The target is an XRE family transcriptional regulator from Actinomycetes, possibly a single domain of it. Its binding site spans a helical surface and a neighboring set of strands and loops.

Target sequence: MNDQSTIGAAVARTVRSLRAGHGWSLDQLAVRAGVSKGVLVALEQGRGNPNLGTLIRISQALGVPLTRLVQVEEEPAVRVFPPERQVVLWRGPDGGSGVLLAGSEARPSVELWRWELRPGEPRHSDPHAPGTREILYVEEGTLTVTVDGQSHPVEAGSAALFAGDRPHSYSNEGTTVCRFVLTVLDL

The binder is a 92-residue minibinder.

Starting sequence: SNKEFDPKAVEQLIDVFLENKNDEAKLAEKREELRPIYRAEIKRINPGVTDDEADEIFNYIFDMGVKYARELSPAQVIYQLYALLDEVAALF

A model of the two together, with the target as the first chain:
Amino acid sequence: MNDQSTIGAAVARTVRSLRAGHGWSLDQLAVRAGVSKGVLVALEQGRGNPNLGTLIRISQALGVPLTRLVQVEEEPAVRVFPPERQVVLWRGPDGGSGVLLAGSEARPSVELWRWELRPGEPRHSDPHAPGTREILYVEEGTLTVTVDGQSHPVEAGSAALFAGDRPHSYSNEGTTVCRFVLTVLDL
Amino acid sequence: SNKEFDPKAVEQLIDVFLENKNDEAKLAEKREELRPIYRAEIKRINPGVTDDEADEIFNYIFDMGVKYARELSPAQVIYQLYALLDEVAALF
């Protein structure tokens, strides 16, 4: 299958639809995007091969992200998140960490985290969006989960499910490292 | 592979966006500081682009990253930015 012709057809339909939704002529879009009318005529006919800069300028003029203009593929059945793309989003003062392992780009959203808390390290969290749920599994040590000021110890091998849309925190009040895996669901 | 943005460079961008999302002066400073680095990275991925084209692409990436950081959770910023960068690389 020729991916280039499939992408070209998708771009053509999307640009035409969005321009028509704005009530703009080809001339008006050309002026707003800073591209020639000839480029836009060819693009909307499914012809031409506009460079990335041209596509960026057209997307900006239309008020949509580039990915919306060029998206043709269905979501893959399985997405693998390689370790080199994992991001440390929290670092504790004693060497603990919060690492984002995987997640979705948009709602409904799911995030998978790996956390390590050294003794005495707390992690406070503001309430998430209404309806957010969090579930965690403690791999090592004991985690204290506090929700609405009520503390609950969760020992290694145990899991906890709680409302992430309330004030909550995680702490290691023990004497050894605490490691846990956390999923955040925002449906 | 060599057709992808270097994850270390991407992490640097993520840090800039998340730390400075509401500080326009700092964002302007960081944009100019990072411009030559990311111009070189874009040209590494596609040697056929000019400096001006690479700067236009970088400015777009930077603007979108700031927008993501202002509107989305940190996790969503990371995955939206990777989706954008993968699409940019694929269109070369």
């Amino acid at each position: 299958m020729n991916d280039q012709s499939t992408i070209g057809a998708a771009v053509a339909r999307t640009v035409r639809s969005l321009r028509a939704g704005h009530g703009w002529s080809l001339d008006q879009l050309a002026v707003r995007a800073g591209v020639s009318k000839g480029v836009l005529v060819a693009l909307e006919q499914g012809r031409g091969n506009p460079n990335l800069g041209t596509l960026i300028r057209i997307s900006q003029a239309l008020g949509v992200p580039l990915t919306r203009l060029v998206q043709v593929e269905e979501e893959p059945a399985v997405r693998v998140f390689p370790p080199e793309r994992q991001v440390v989003l929290w670092r504790g003062p004693d060497g603990g960490s919060g690492v984002l392992l995987a997640g979705s780009e948009a709602r409904p959203s799911v995030e998978l985290w790996r956390w390590e808390l050294r003794p005495g390290e707390p992690r406070h969290s503001d309430p998430h969006a209404p309806g957010t749920r969090e579930i965690l599994y403690v791999e090592e040590g004991t985690l204290t989960v506090t929700v609405d000021g009520q503390s609950h110890p969760v020992e290694a091998g145990s899991a906890a499910l709680f409302a992430g849309d309330r004030p909550h925190s995680y702490s290691n009040e023990g004497t050894t490292v605490c490691r846990f895996v956390l999923t955040v669901l925002d449906l | 592979s060599n057709k992808e943005f270097d994850p270390k460079a991407v992490e640097q961008l993520i840090d800039v966006f998340l730390e400075n999302k509401n500080d326009e002066a700092k964002l302007a400073e960081k944009r100019e500081e990072l411009r030559p680095i990311y111009r070189a990275e874009i040209k590494r991925i596609n040697p056929g682009v000019t400096d001006d084209e690479a700067d236009e692409i970088f400015n777009y990436i930077f603007d979108m990253g700031v927008k993501y950081a202002r509107e989305l959770s940190p996790a969503q910023v990371i995955y939206q930015l990777y989706a954008l960068l993968d699409e940019v690389a694929a269109l070369f």

All structures and binding effects are computed predictions, with no experimental measurement behind them. Initially, binder helix 3 lies against the target helices around L52 and L66, while binder helix 4 runs from the strands around target L100 to those same helices. Each round mutates the parent sequence, meaning the best design so far, and is compared with it.

## Round 1: E4D and E56T

The E4D/E56T mutant should bind far less avidly than the parent sequence. Binder E56, in helix 3, forms a salt bridge with target R57, while loop residue E4 only grazes target R85. Losing the bridge is a plausible cause, but the mutations are not separated and the mutant cannot be placed reliably.

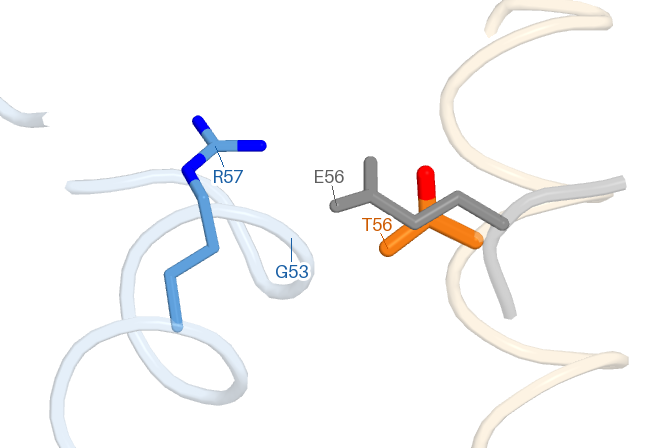
E56T, with the old side chain in gray, the new one in orange and target G53 and R57 in blue. Here and below, any dashes link polar atoms that lie close in one sampled model; some don't hold up in repeat predictions, and the text doesn't count them.

## Round 2: A83K

For A83K, the predicted effect on binding is unfavorable. Binder A83, in helix 4, lies just within reach of target E105. Lysine might be expected to pair with that acid, but no dependable complex emerges, and the contacts leave the loss unexplained.

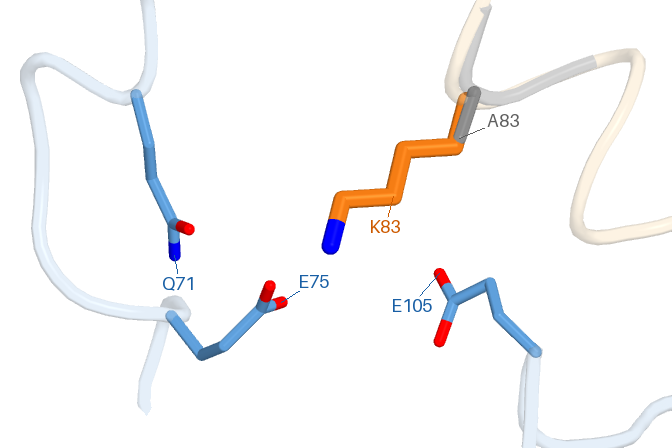
A83K beside target Q71, E75 and E105.

## Round 3: F92Y

Modelling indicates that F92Y leaves the interface about as strong as before. The binder's terminal ring still rests on target L52 and adds a hydrogen bond to its backbone. Binder L91 reaches target L55, but lost packing against target R57, Q60 and T67 may offset these gains. The parent sequence is retained.

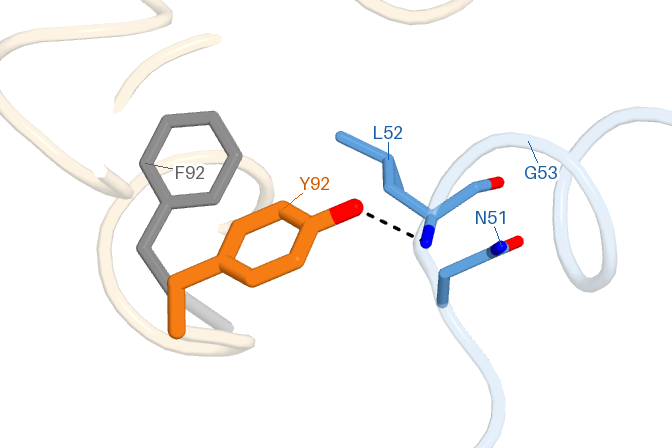
F92Y with target N51, L52 and G53.

## Round 4: E4R and Y60I

The E4R/Y60I mutant is expected to bind far more weakly. Binder Y60, in helix 3, nestles among target I56, Q60 and L66 and hydrogen-bonds to the L66 backbone, whereas E4 is peripheral. Isoleucine lacks both ring and hydroxyl, making it the likelier cause, although E4R may contribute and the mutant's binding mode is uncertain.

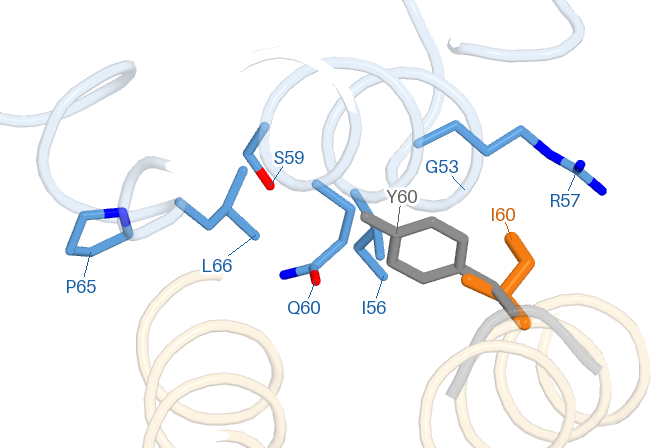
Y60I among target I56, Q60 and L66.

## Round 5: L91M

The computed verdict on L91M is neutral. Near the end of binder helix 4, methionine keeps leucine's nonpolar contacts with target L52 and V70 and adds L55. Elsewhere, binder Q80 loses its hydrogen bond to the target E105 backbone. The mutation is not kept.

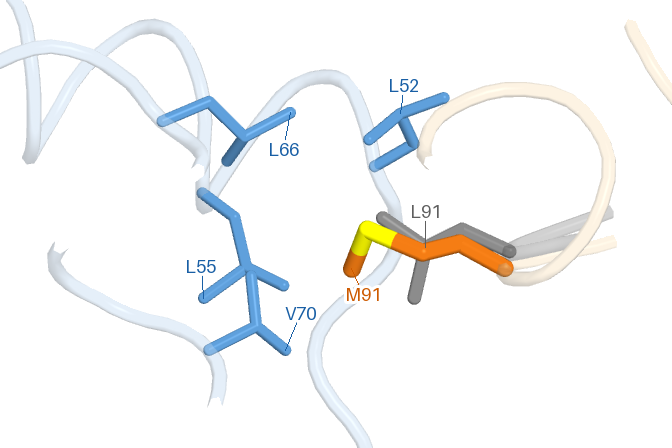
L91M against target L52, L55, L66 and V70.

## Round 6: Y60F

The model has Y60F greatly weakening the interface. Phenylalanine keeps the ring but lacks the hydroxyl that bonds to the target L66 backbone, and no reliable bound arrangement is found. This suggests that the hydrogen bond helps anchor binder helix 3 in a way that ring packing alone cannot.

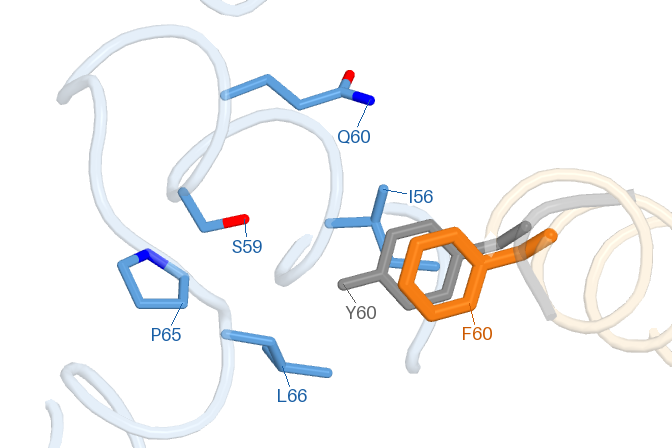
Y60F near target I56, Q60 and L66.

## Round 7: Y82Q

The Y82Q mutant should bind less avidly than the parent sequence. Binder Y82, in helix 4, lies against target R85. Glutamine probably cannot replace the broad surface that a ring offers arginine, though its own contacts cannot be assigned with confidence.

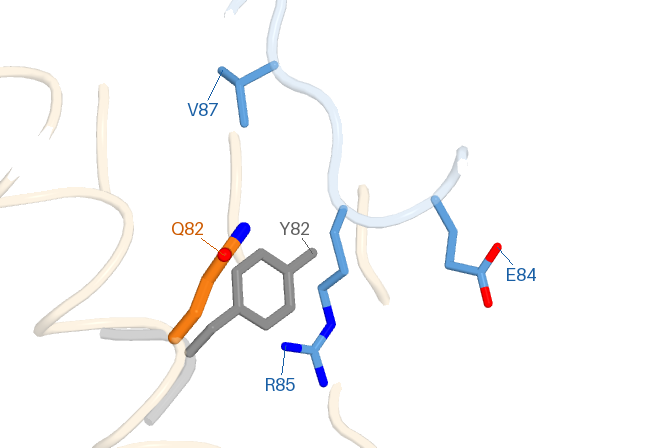
Y82Q beside target E84, R85 and V87.

## Round 8: E87V

For E87V, the predicted effect is strongly favorable. In binder helix 4, glutamate sits against target T67 and V70; valine keeps both and adds L66. Binder M64 also gains target P65, and binder L84 gains target L66 and T67. Removing a charge from this largely nonpolar patch probably lets the helices settle together. The mutant becomes the parent sequence.

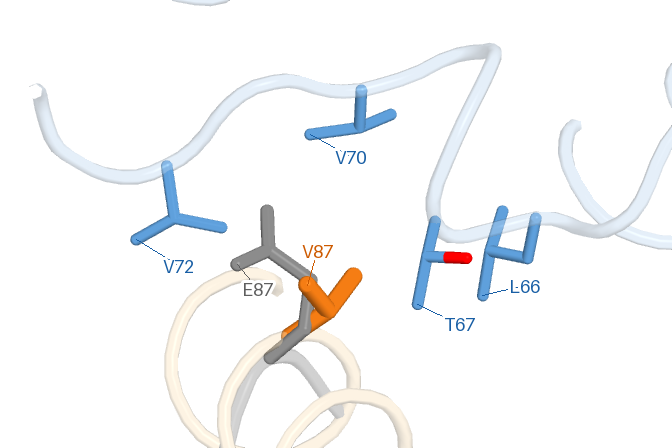
E87V against target L66, T67 and V70.

## Round 9: I78A and Y79L

Modelling indicates that I78A and Y79L together strengthen the interface. Both helix 4 side chains shrink. Binder A78 keeps target V87 but releases L89 and L100. Binder L79 retains target L100 and G103, giving up tyrosine's wider packing and backbone hydrogen bonds.

In exchange, binder E11 and Q76 hydrogen-bond to the backbones of target V88 and S104, respectively, and binder I14 meets target V87. Reduced bulk may seat the binder better on the strands, but neither mutation can be credited alone. Both are carried forward.

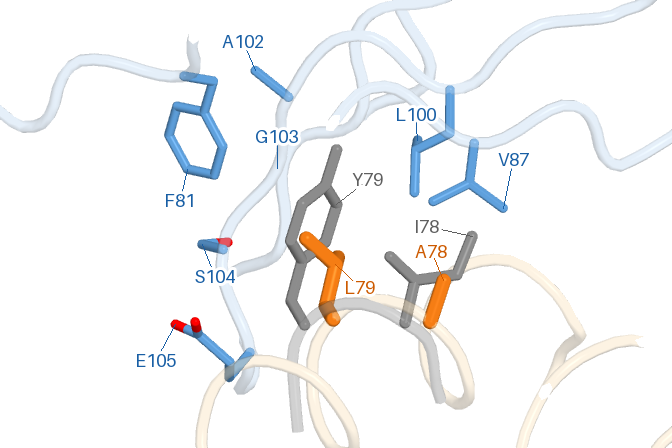
I78A and Y79L with target F81, V87, L100 and G103.

## Round 10: E11K and I57A

The E11K/I57A mutant should bind much as the parent sequence does. In binder helix 1, E11 bonds to the target V88 backbone and pairs with target R91; lysine instead bonds to the backbones of target E84 and Q86. Binder A57 largely withdraws from target L52. The effects may be small or may cancel, and neither mutation is kept.

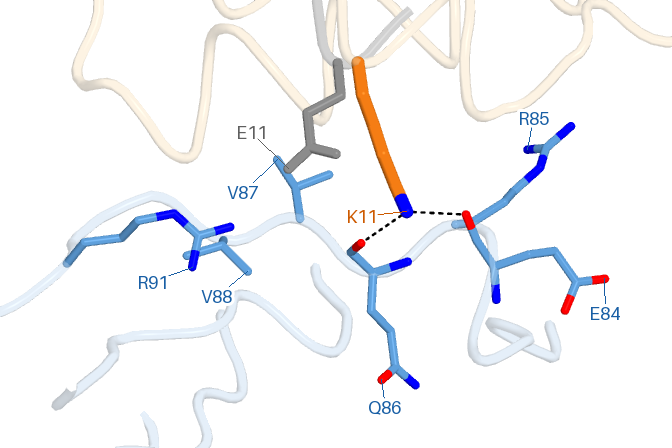
E11K near target E84, Q86, V88 and R91.

## Round 11: L79V

The computed verdict on L79V is neutral. Valine keeps target G103 and trades L100 for the loop residues S104 and E105, while binder Q76 stops packing against target E105. Either aliphatic side chain appears to fit, and leucine stays.

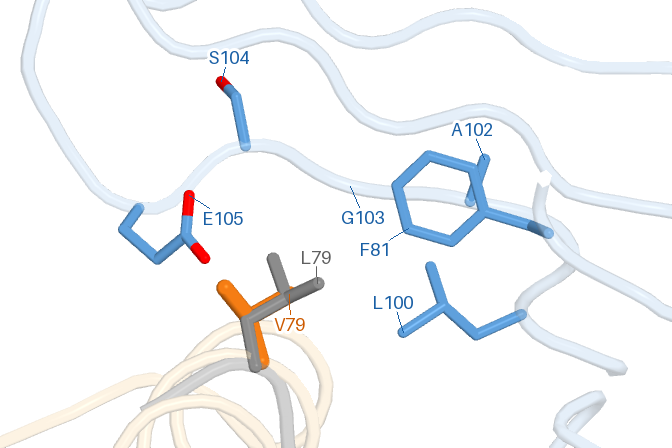
L79V with target L100, G103, S104 and E105.

## Round 12: E4D and V87L

In the model, E4D with V87L leaves binding essentially intact. The shorter aspartate loses the salt bridge that binder E4 now makes with target R85. Binder L87 covers target L66, T67 and V70 as valine does, consistent with a nonpolar preference, though binder L91 loses target L66. The parent sequence stands.

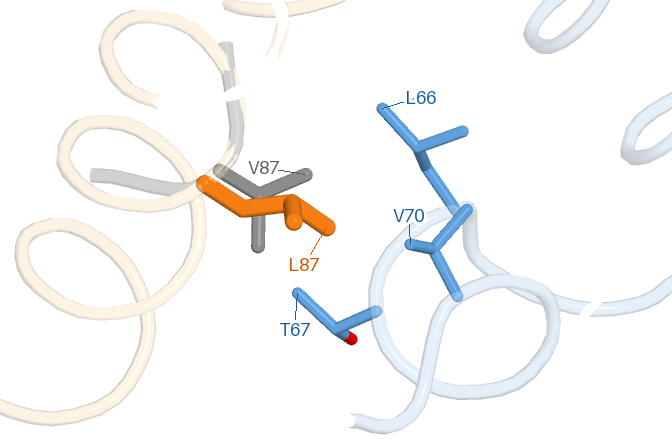
V87L against target L66, T67 and V70.

## Round 13: M64G

The M64G mutant is expected to bind about as well as the parent sequence. Glycine removes the contact between this helix 3 position and target P65, suggesting that it contributes little. Methionine is retained.

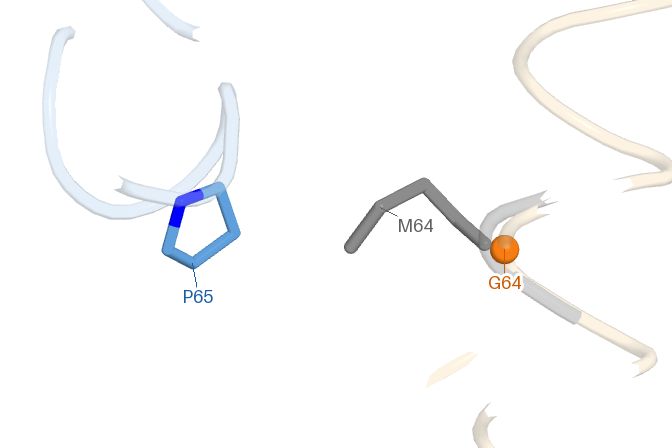
M64G beside target P65.

## Round 14: A78K

For A78K, the predicted effect is unfavorable. Lysine keeps target V87, reaches target L100 and hydrogen-bonds to the R85 and L100 backbones, but binder E11 loses its bond to target V88. The cost of fitting a long, charged side chain against nonpolar strand residues may outweigh the added contacts. Alanine stays.

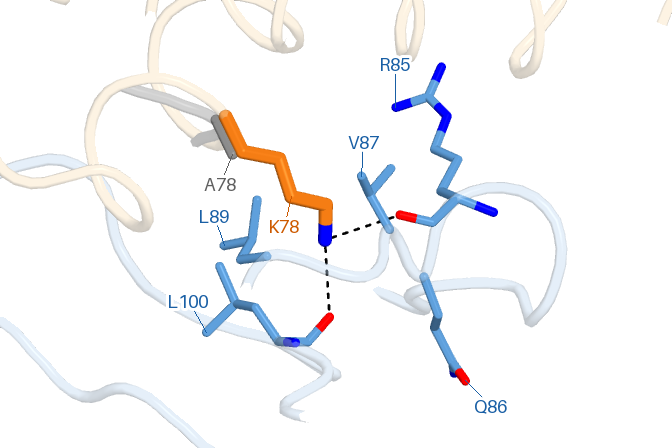
A78K among target R85, V87, L89 and L100.

## Round 15: S73M

Modelling indicates that S73M leaves interface strength about unchanged. In this binder loop, serine only brushes target E111 and methionine only brushes target H128, so neither appears to contribute much. The mutation is not kept.

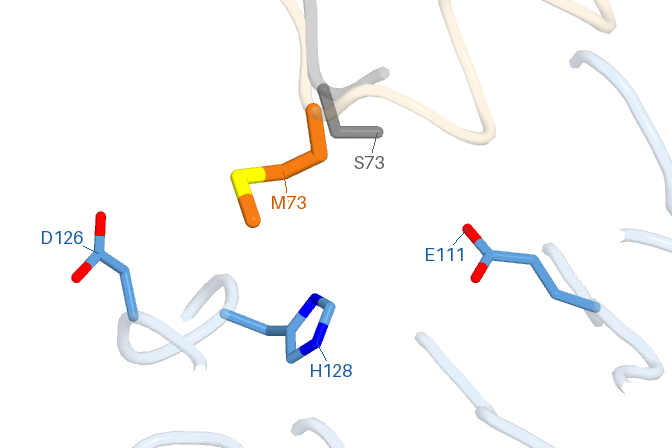
S73M near target E111, D126 and H128.

## Round 16: L91M and F92Y

The L91M/F92Y mutant should bind about as avidly as the parent sequence. Binder M91 holds target L52 and L55 but loses I7, L66 and V70, while binder Y92 adds a hydrogen bond to the target L52 backbone. As with the single mutations, large hydrophobic residues seem interchangeable here. Neither is adopted.

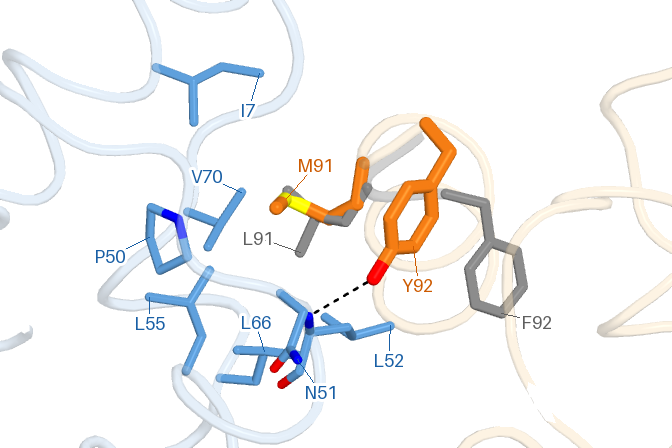
L91M and F92Y with target I7, L52, L55, L66 and V70.

## Round 17: E11Q

The computed verdict on E11Q is favorable. Glutamine gives up the salt bridge to target R91 but keeps the backbone hydrogen bond to target V88 and now packs against that residue. Binder P74 and Y82 gain contacts with target L89 and V87, respectively. A neutral amide may be easier to bury against the strand than glutamate or lysine. The mutation is carried forward.

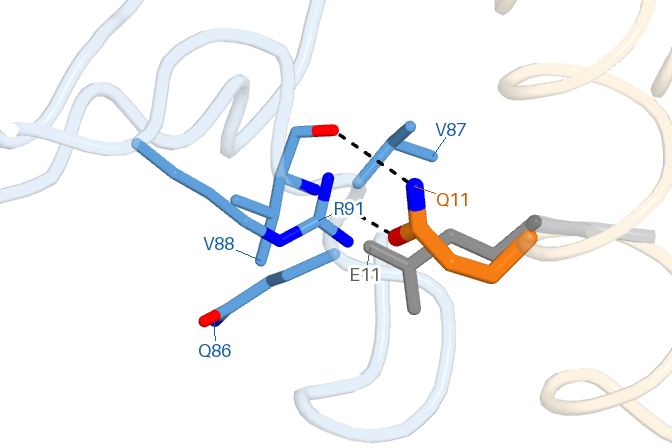
E11Q beside target V87, V88 and R91.

## Round 18: I57T

In the model, I57T leaves the interface intact. Threonine, branched like isoleucine but smaller and more polar, still touches target L52, suggesting a tolerant position. The parent sequence is unchanged.

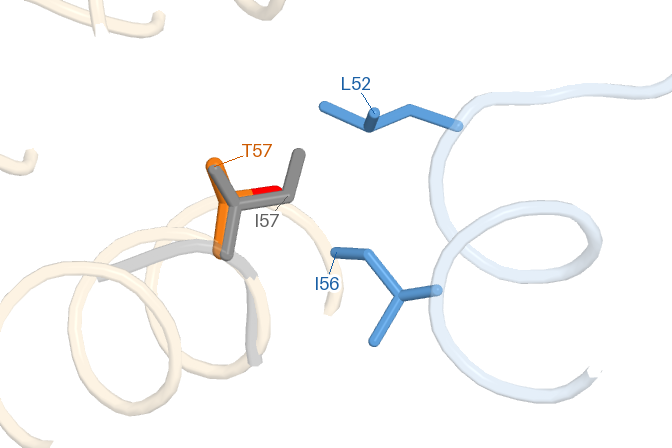
I57T near target L52 and I56.

## Final design and target preferences

The best design in the series carries E11Q, I78A, Y79L and E87V. Its interface is modelled with confidence, and it is predicted to bind far better than the starting sequence.

Final sequence: SNKEFDPKAVQQLIDVFLENKNDEAKLAEKREELRPIYRAEIKRINPGVTDDEADEIFNYIFDMGVKYARELSPAQVALQLYALLDVVAALF

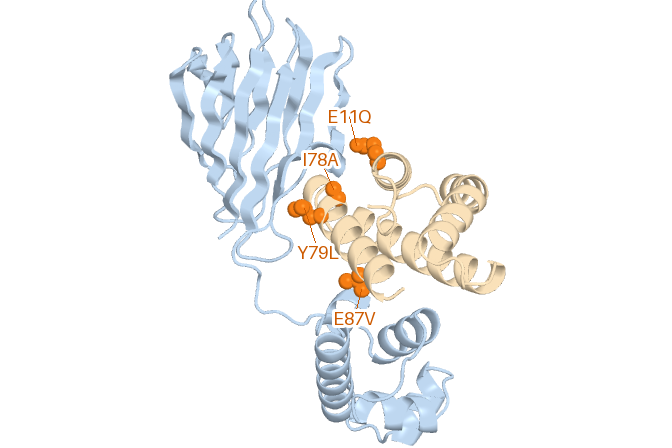
The final complex, with the target in pale blue, the binder in pale orange and side chains that differ from the start as orange spheres.

Against the target helices, the predictions favor tyrosine at binder position 60, with its hydroxyl bonded to the target L66 backbone, and a nonpolar valine or leucine at binder position 87. Large hydrophobic residues at binder positions 91 and 92 cover target L52, with some freedom of choice. Binder E56 is probably worth keeping opposite target R57, although it is never mutated alone.

Against the strands, the predictions favor glutamine at binder position 11, tyrosine at 82, and alanine at 78 combined with leucine or valine at 79. Binder positions 57, 64 and 73 tolerate the substitutions tried. The models argue against removing the Y60 hydroxyl or the Y82 ring, leaving glutamate at binder position 87, and placing lysine at binder position 78 or 83.